# Nanobody variants against archaeal ribonuclease VapC

A lone phenylalanine lies among the leucines and valines of a mostly helical site on the archaeal ribonuclease VapC, a site that also holds acidic and basic residues. No binding measurements enter this account: every structure and every effect was predicted.

Target sequence: MAELLDTSVVIELFKGNQKVLVQLSEDAEYALPSIVLFELLCGNLKPRQRLALEKMPVLDFDRTSAEIAGEIFRDLMSKGLRPPTKDLLIASTAIAHNATLYTCDADFERFKEYGLRVKVLER

Starting nanobody: QLQLVESGGGLVQAGGSMRLSCAASGSISKYDFGWHRQAPGKQRELVAAILGDTTYYDDSVKGRFTISRDNTKNTVYLQMNSLKVEDTAVYYCANIMPLAWSLGYWGQGTQVTVSS

Co-folded model of the target and the binder:
């Protein structure tokens, strides 16, 4: 599992956004950070969307993710750059699992200096 | 990239049966598949999908159509029973991304024509 999808990407795929879909490799194996799965399950999912989520592999926000998130948080706070908590947890999950994060939100690029590999998709 | 070729279409009487095949250029074990169809003047629609062990069917075909796969033959099938005139369409096989239930482009497909 080398490729993670952020919530913004999954939402665009649910809408049938072809521009987002064509930017994804059909040969890659995609997974969800557990935080992204949580966000999606908070919504009203159509039966087809719920079935698709049930089949997706999930990468957990584990102990390594938490240690990385704590280090990044302290560094960013020392610079006056408080990150949104959700974004921090998602980015740290990707870093901990050595995975590339796919997102429609360019704000994730701020985590590149901490080892995040990120691909920002146009929607 | 996995190449897929549809076959098995043709002319069939209403109430009849037909089996479509989707032959892959390589191993299919790690992929998910769908059959889509497009009738004249209508949008392409998902008919059936197989996601690992799980199958999905559109309500219009539930109970009549069966999707299956044979990993040893690298082939995906669509068994169509109790065919109706409204099943007339070009049928496309694709490996799918489950979140989008489609791919970005489509091949030629195989024509299924159901006569009354």
């Amino acid at each position: 599992m080398a490729e993670l999808l952020d919530t913004s990407v999954v939402i665009e795929l649910f809408k049938g956004n072809q521009k987002v879909l064509v930017q994804l490799s059909e040969d890659a194996e995609y997974a969800l950070p557990s935080i992204v799965l949580f966000e999606l399950l908070c919504g009203n999912l159509k039966p087809r969307q719920r079935l698709a989520l049930e089949k997706m592999p999930v990468l957990d926000f584990d102990r390594t993710s938490a240690e990385i998130a704590g280090e990044i948080f302290r560094d960013l706070m020392s610079k006056g750059l408080r990150p949104p908590t959700k974004d921090l947890l998602i980015a740290s999950t990707a870093i901990a699992h050595n995975a590339t994060l796919y997102t429609c939100d360019a704000d994730f690029e701020r985590f590149k200096e901490y080892g995040l590999r990120v691909k920002v998709l146009e929607r | 990239q996995l190449q897929l070729v549809e076959s098995g279409g043709g002319l069939v009487q209403a109430g009849g049966s037909m089996r479509l095949s989707c032959a892959a250029s390589g191993s299919i074990s790690k992929y998910d598949f769908g059959w889509h169809r497009q009738a004249p003047g209508k949008q392409r629609e998902l008919v059936a999908a197989i996601l690992g062990d799980t199958t999905y069917y559109d309500d219009s075909v539930k109970g009549r159509f069966t999707i299956s796969r044979d990993n040893t033959k690298n082939t995906v099938y669509l068994q169509m029973n109790s065919l109706k005139v409204e099943d007339t369409a070009v049928y496309y096989c694709a490996n799918i991304m489950p979140l989008a239930w489609s791919l970005g482009y489509w091949g030629q497909g195989t024509q299924v024509t159901v006569s009354s």

Residues are numbered sequentially along each chain, without an antibody scheme. Each step mutated the template, the best design up to that point, and was compared with it.

## CDR2 and CDR3 against the helices

Step 1 combined G52D and P98V. Binder Gly52 had no steady target contact, and Pro98 rested against target Ala52. Taken together, the mutations were predicted to disfavor binding strongly and were dropped. No reliable complex was obtained, and neither could be blamed alone.

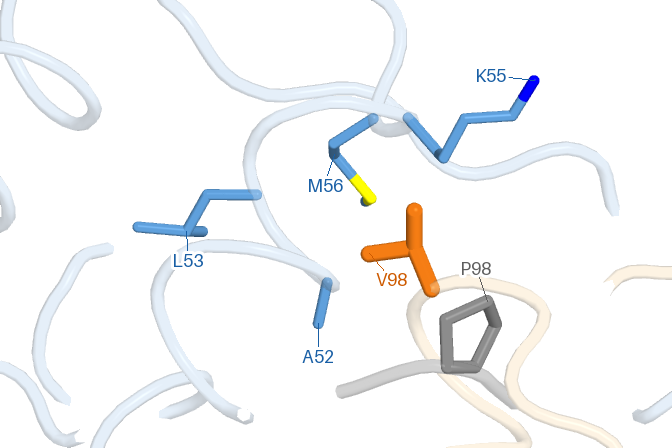
P98V beside target Ala52 and Met56, with the old side chain gray, the new one orange and target residues blue. The close-ups each come from a single predicted structure, whose polar contacts are dashed; a bond that most other predictions lack is treated as absent in the text.

Step 2, S102F, replaced a CDR3 serine that grazed target Gln18 and Leu21. With this mutation, predicted affinity fell sharply, and serine stayed. The binder could not be placed with confidence, possibly because the ring lacked room.

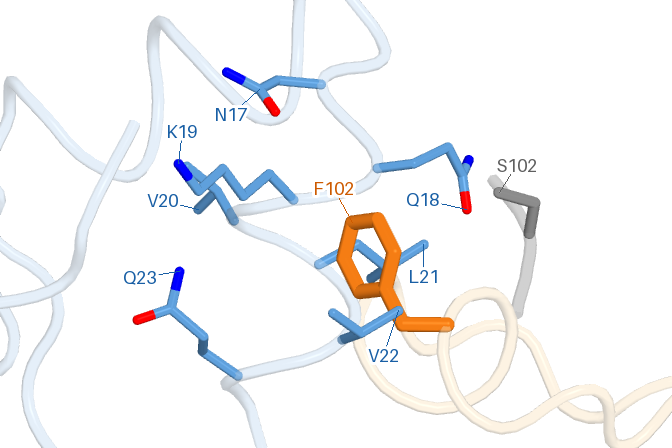
S102F, overlaid on the earlier pose, near target Gln18 and Leu21.

Step 3 paired L51D with Y105S. Binder Leu51, in CDR2, lay against target Leu51 and Lys55, while binder Tyr105 had no consistent partner. Following these mutations, modelled binding was greatly reduced, and both were discarded. No dependable pose emerged, and their effects could not be separated.

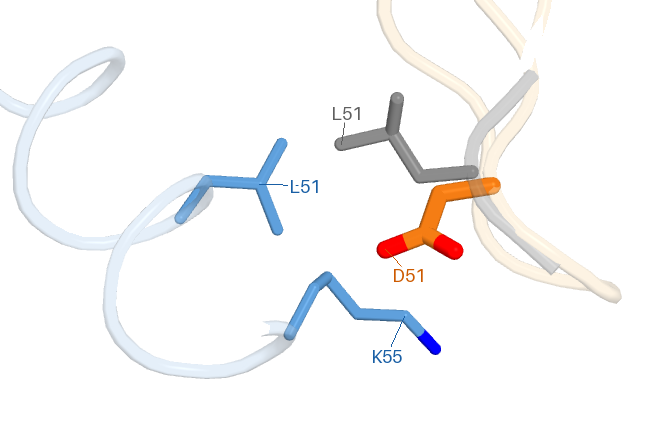
L51D, overlaid on the earlier pose, with target Leu51 and Lys55.

Step 4 changed the same leucine alone, through L51R. A binder carrying it was expected to lose much affinity, so the template stood. The pose was again uncertain. Both charges had now fared badly, suggesting a need for nonpolar contact with target Leu51 and the hydrocarbon stem of Lys55.

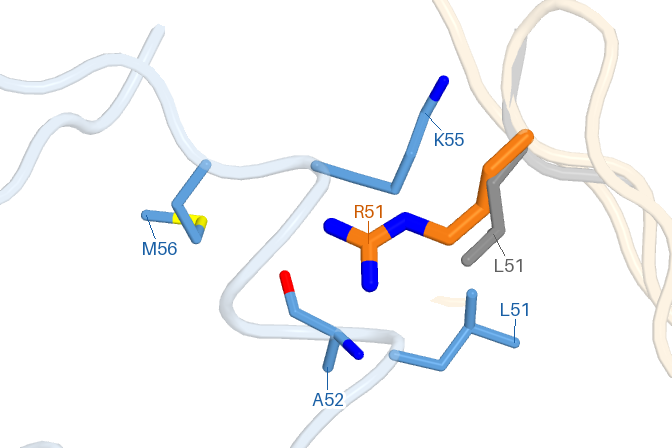
L51R, overlaid on the earlier pose, with target Leu51, Ala52 and Lys55.

Step 5, M97R, altered a CDR3 methionine lodged against target Leu13, Leu24 and Tyr30. On its own, it appeared in the model to disfavor binding heavily and was rejected. No convincing complex formed, plausibly because burying a charge among these residues was costly.

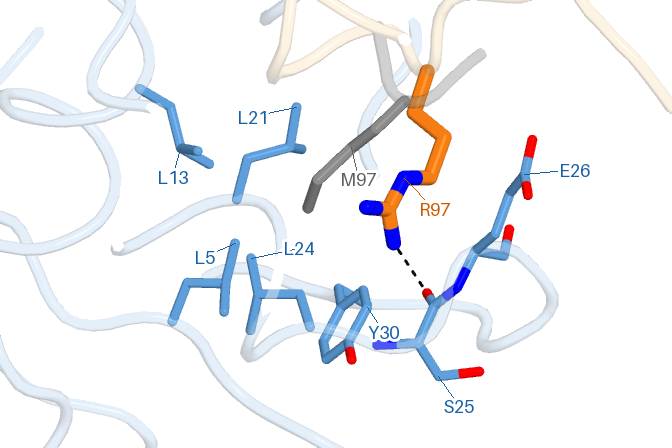
M97R among target Leu13, Leu24 and Tyr30.

## The acidic edge and the Arg48 helix

Step 6 introduced N95K and L103F. Binder Asn95 only brushed target Glu26, whereas binder Leu103 leaned on it. With the pair, computed affinity rose, and this variant became the template. Lys95 formed salt bridges with target Glu26 and Asp27, and Phe103 met target Leu21, Ser25 and Glu26. Charge pairing, wider packing or both could have contributed.

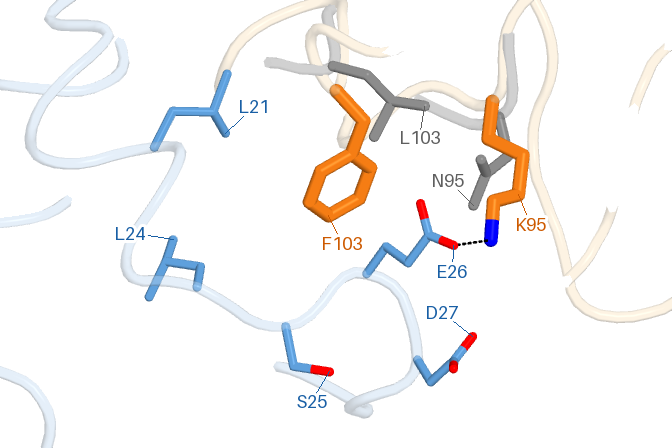
N95K and L103F with target Leu21, Ser25, Glu26 and Asp27.

Step 7, W101F, replaced a CDR3 tryptophan lying across target Arg48, Leu51 and Ala52. Following it, predicted binding was reduced, and tryptophan was kept. Phe101 retained target Arg48 and Ala52 but lost Leu51, so the smaller ring probably covered too little of the helix.

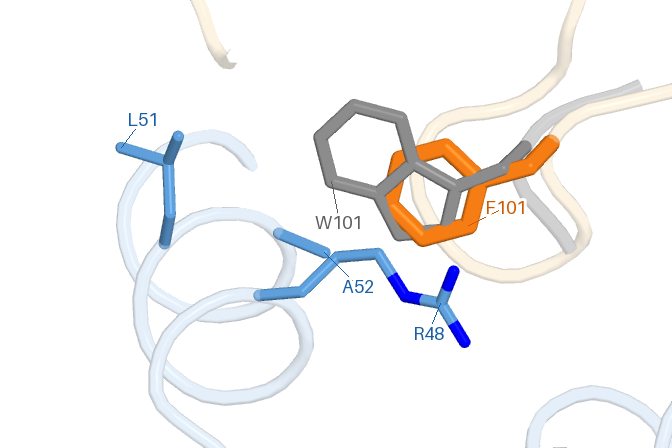
W101F against target Arg48, Leu51 and Ala52.

Step 8, F103G, removed the ring that met target Leu21, Ser25 and Glu26. A binder bearing this mutation was expected to gain affinity, and it became the template, retaining Lys95. Gly103 merely skimmed target Gln18 and Leu21, so its contacts did not explain the gain, though glycine may have relaxed the loop. The ring's dispensability hinted that Lys95 had been the useful part of step 6.

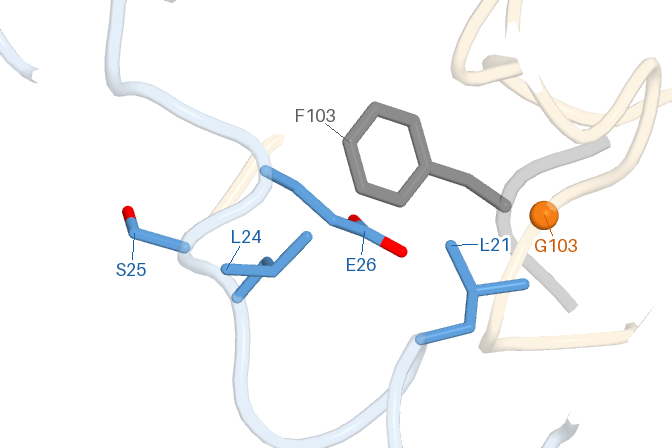
F103G near target Leu21, Ser25 and Glu26.

Step 9 tested W101Y. Binder Trp101 still spanned its three partners and now also hydrogen-bonded to the backbone of target Arg48. Taken alone, the mutation was predicted to disfavor binding strongly and was set aside. No trustworthy pose resulted; tyrosine presumably could not match the indole's breadth and hydrogen-bond geometry.

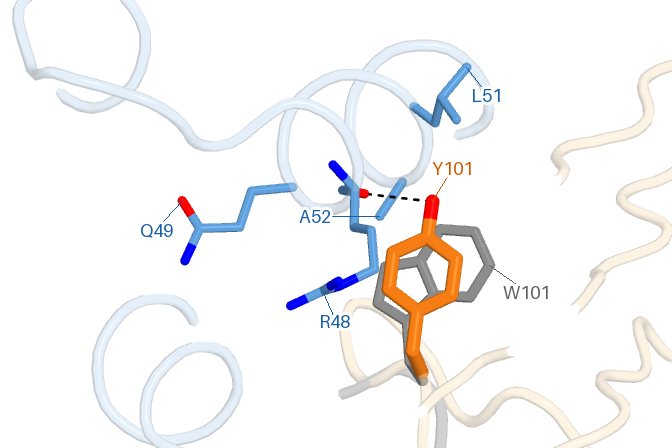
W101Y beside target Arg48, Gln49, Leu51 and Ala52.

Step 10 combined W101N, at the same tryptophan, with Y31K, at a CDR1 tyrosine hydrogen-bonded to target Asp27. With both, modelled affinity fell steeply, and neither was kept. The complex was poorly defined. Loss of the indole was a likely contributor, but it was not isolated.

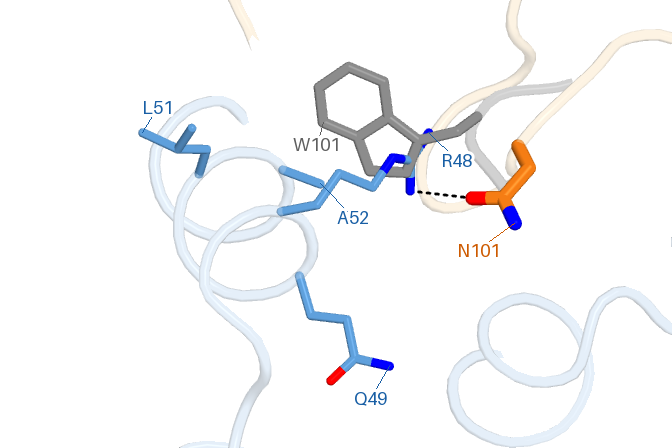
W101N beside target Arg48, Leu51 and Ala52.

## The hydrophobic center and the rim near Leu21

Step 11 joined L99I to Y105N. Binder Leu99 sat among target Val10, Leu13, Phe14, Ala52 and Met56, and binder Tyr105 now touched target Glu26. Following the mutations, predicted binding was essentially unaltered, and the template stayed. Ile99 lost target Leu13 and Ala52, while binder Asn105 and the Gly104 backbone gained hydrogen bonds to target Glu26. Binder Tyr31 lost its bond to target Asp27, and binder Ala100 its contact with target Leu21. Gains and losses may have cancelled.

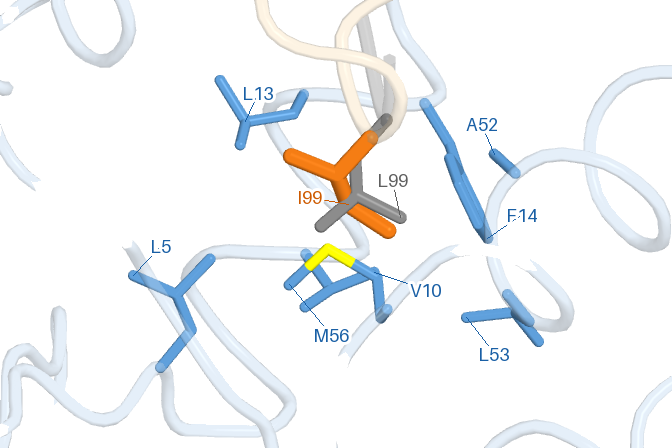
L99I among target Val10, Leu13, Phe14 and Met56.

Step 12, G104I, enlarged a glycine in faint contact with target Gln18, Leu21, Val22 and Glu26. A binder carrying it was expected to lose affinity, so glycine remained. Ile104 reached target Leu21 and Glu26, but the Tyr31 hydrogen bond disappeared, as did the packing of binder Lys95 and Met97 against target Glu26 and Leu24, respectively. The branched side chain may have displaced its neighbors.

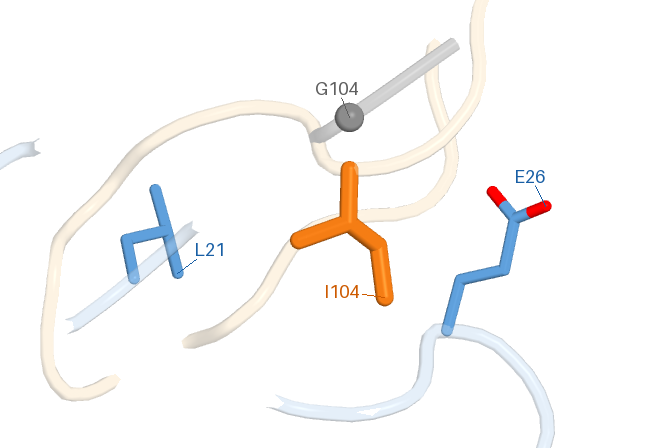
G104I with target Leu21 and Glu26, the old binder overlaid on the new pose.

Step 13 paired L99I, in the hydrophobic cluster, with G103Y, at the glycine skimming target Gln18 and Leu21. Together they appeared in the model to disfavor binding and were dropped. Ile99 lost target Ala52, and Tyr103 touched target Glu26. Binder Met97 and Ala100 left target Leu21, and the Tyr31 bond broke again. Bulk at 103 was the likelier cause, given steps 8 and 11, although neither mutation was tested alone.

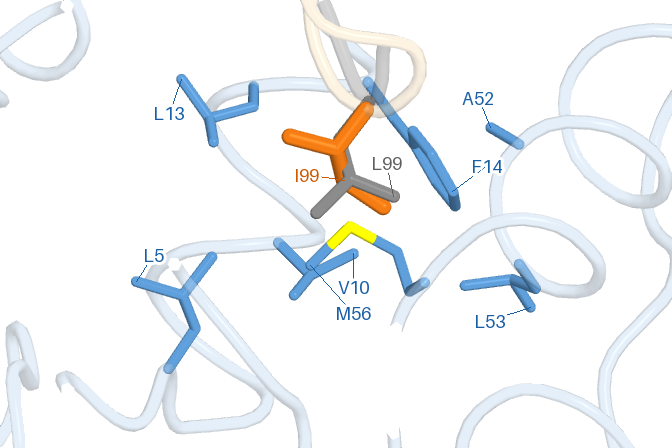
L99I with target Val10, Phe14, Ala52 and Met56.

Step 14, G104N, returned to the glycine lying loosely by target Leu21, Val22 and Glu26. With it, predicted affinity rose, giving a new template. Asn104 hydrogen-bonded to the backbone of target Leu21, nestled against Leu21 and Val22, and bonded through its own backbone to target Glu26. Binder Met97 exchanged target Tyr30 for Glu26, and binder Thr54 lost target Lys55. The new hydrogen bonds probably outweighed these losses.

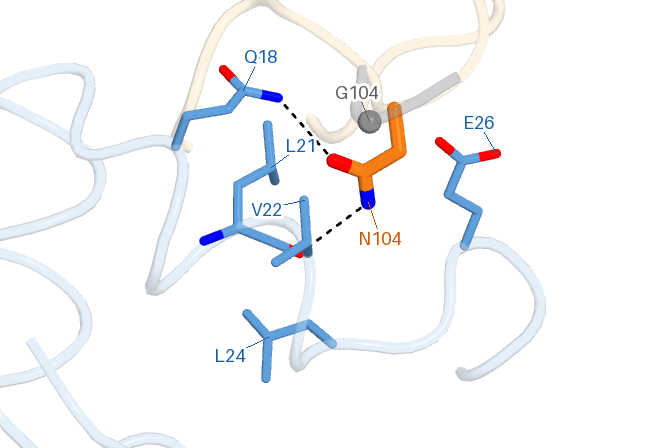
G104N with target Leu21, Val22 and Glu26.

Step 15, N104D, turned the amide bonded to target Leu21 into a carboxylate. Following this, computed binding was greatly reduced, and asparagine was retained. Asp104 still touched target Val22 but lost both hydrogen bonds and brought a negative charge close to target Glu26. Repulsion and the missing donor likely outweighed the packing regained by binder Thr54 and Met97.

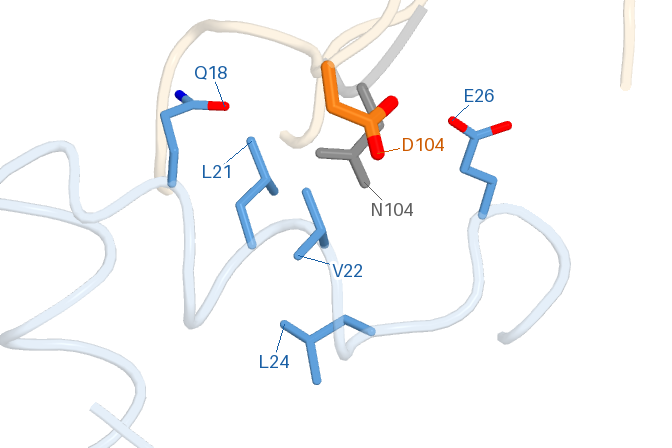
N104D with target Leu21, Val22 and Glu26.

## The face from Arg48 to Met56

Step 16, W101E, replaced the tryptophan that covered target Arg48, Leu51 and Ala52 and bonded to the Arg48 backbone. A binder with this mutation was expected to lose much affinity, and the template was unchanged. Glu101 formed a salt bridge with target Arg48, to which binder Tyr56 gained a hydrogen bond. These apparently could not replace the indole's nonpolar coverage and backbone bond.

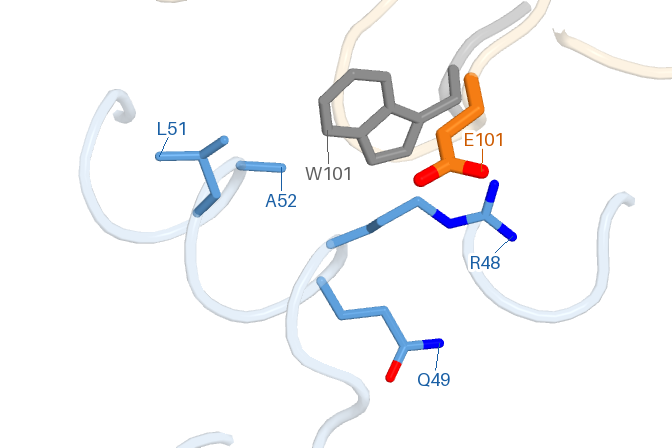
W101E against target Arg48, Leu51 and Ala52.

Step 17 applied P98V alone, at a proline that by now only grazed target Ala52. On its own, it was predicted to favor binding and was carried forward. Val98 pressed against target Ala52 and Met56, probably filling nonpolar space more fully, while binder Tyr56 replaced Thr54 against target Leu51. This cast suspicion on G52D in step 1, although the template had since changed.

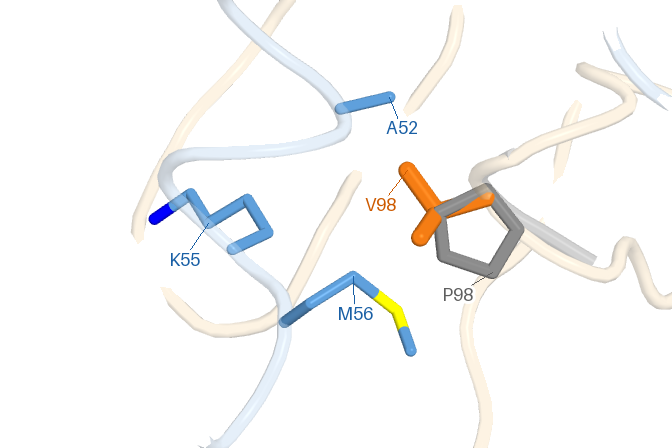
P98V with target Ala52, Lys55 and Met56.

Step 18, V98H, exchanged the valine touching target Ala52 and Met56. With histidine, modelled affinity fell, and valine stayed. His98 hydrogen-bonded to the backbone of target Ala52 and touched Ala52 and Lys55, but lost Met56. A compact nonpolar fit seemed to matter more than the added bond.

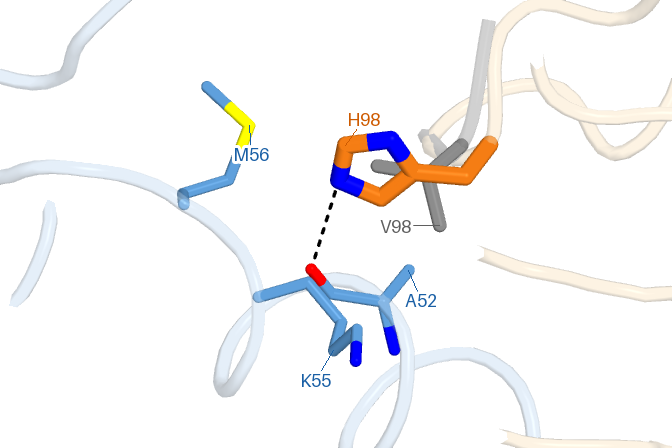
V98H with target Ala52, Lys55 and Met56.

## The whole interface

The best design came from step 17 and carried N95K, P98V, L103G and G104N. It was predicted to bind far better than the start, with a confidently modelled interface.

Final nanobody: QLQLVESGGGLVQAGGSMRLSCAASGSISKYDFGWHRQAPGKQRELVAAILGDTTYYDDSVKGRFTISRDNTKNTVYLQMNSLKVEDTAVYYCAKIMVLAWSGNYWGQGTQVTVSS

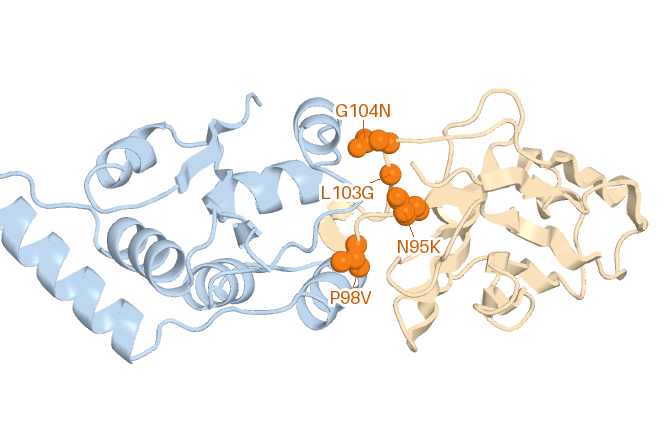
The final complex, with the target pale blue, the binder pale orange and side chains that differ from the start as orange spheres.

The predictions favored a nonpolar CDR3 core. Binder Met97 and Ala100 lay against target leucines, Val98 met target Ala52 and Met56, and Leu99 reached target Val10 and Leu13. Tryptophan at 101 outperformed every replacement, combining a broad ring with a bond to the target Arg48 backbone. Binder Leu46, Leu51 and Tyr56 added packing along that helix.

Around this core, the models preferred matched polar groups: binder Lys95 and Tyr31 at target Asp27, binder Thr54 at target Lys55, and a neutral donor, Asn104, at the target Leu21 backbone, with glycine at 103. They argued against charge at binder positions 51, 97 and 101, large rings at 102 or 103, histidine at 98, and isoleucine or an acid at 104.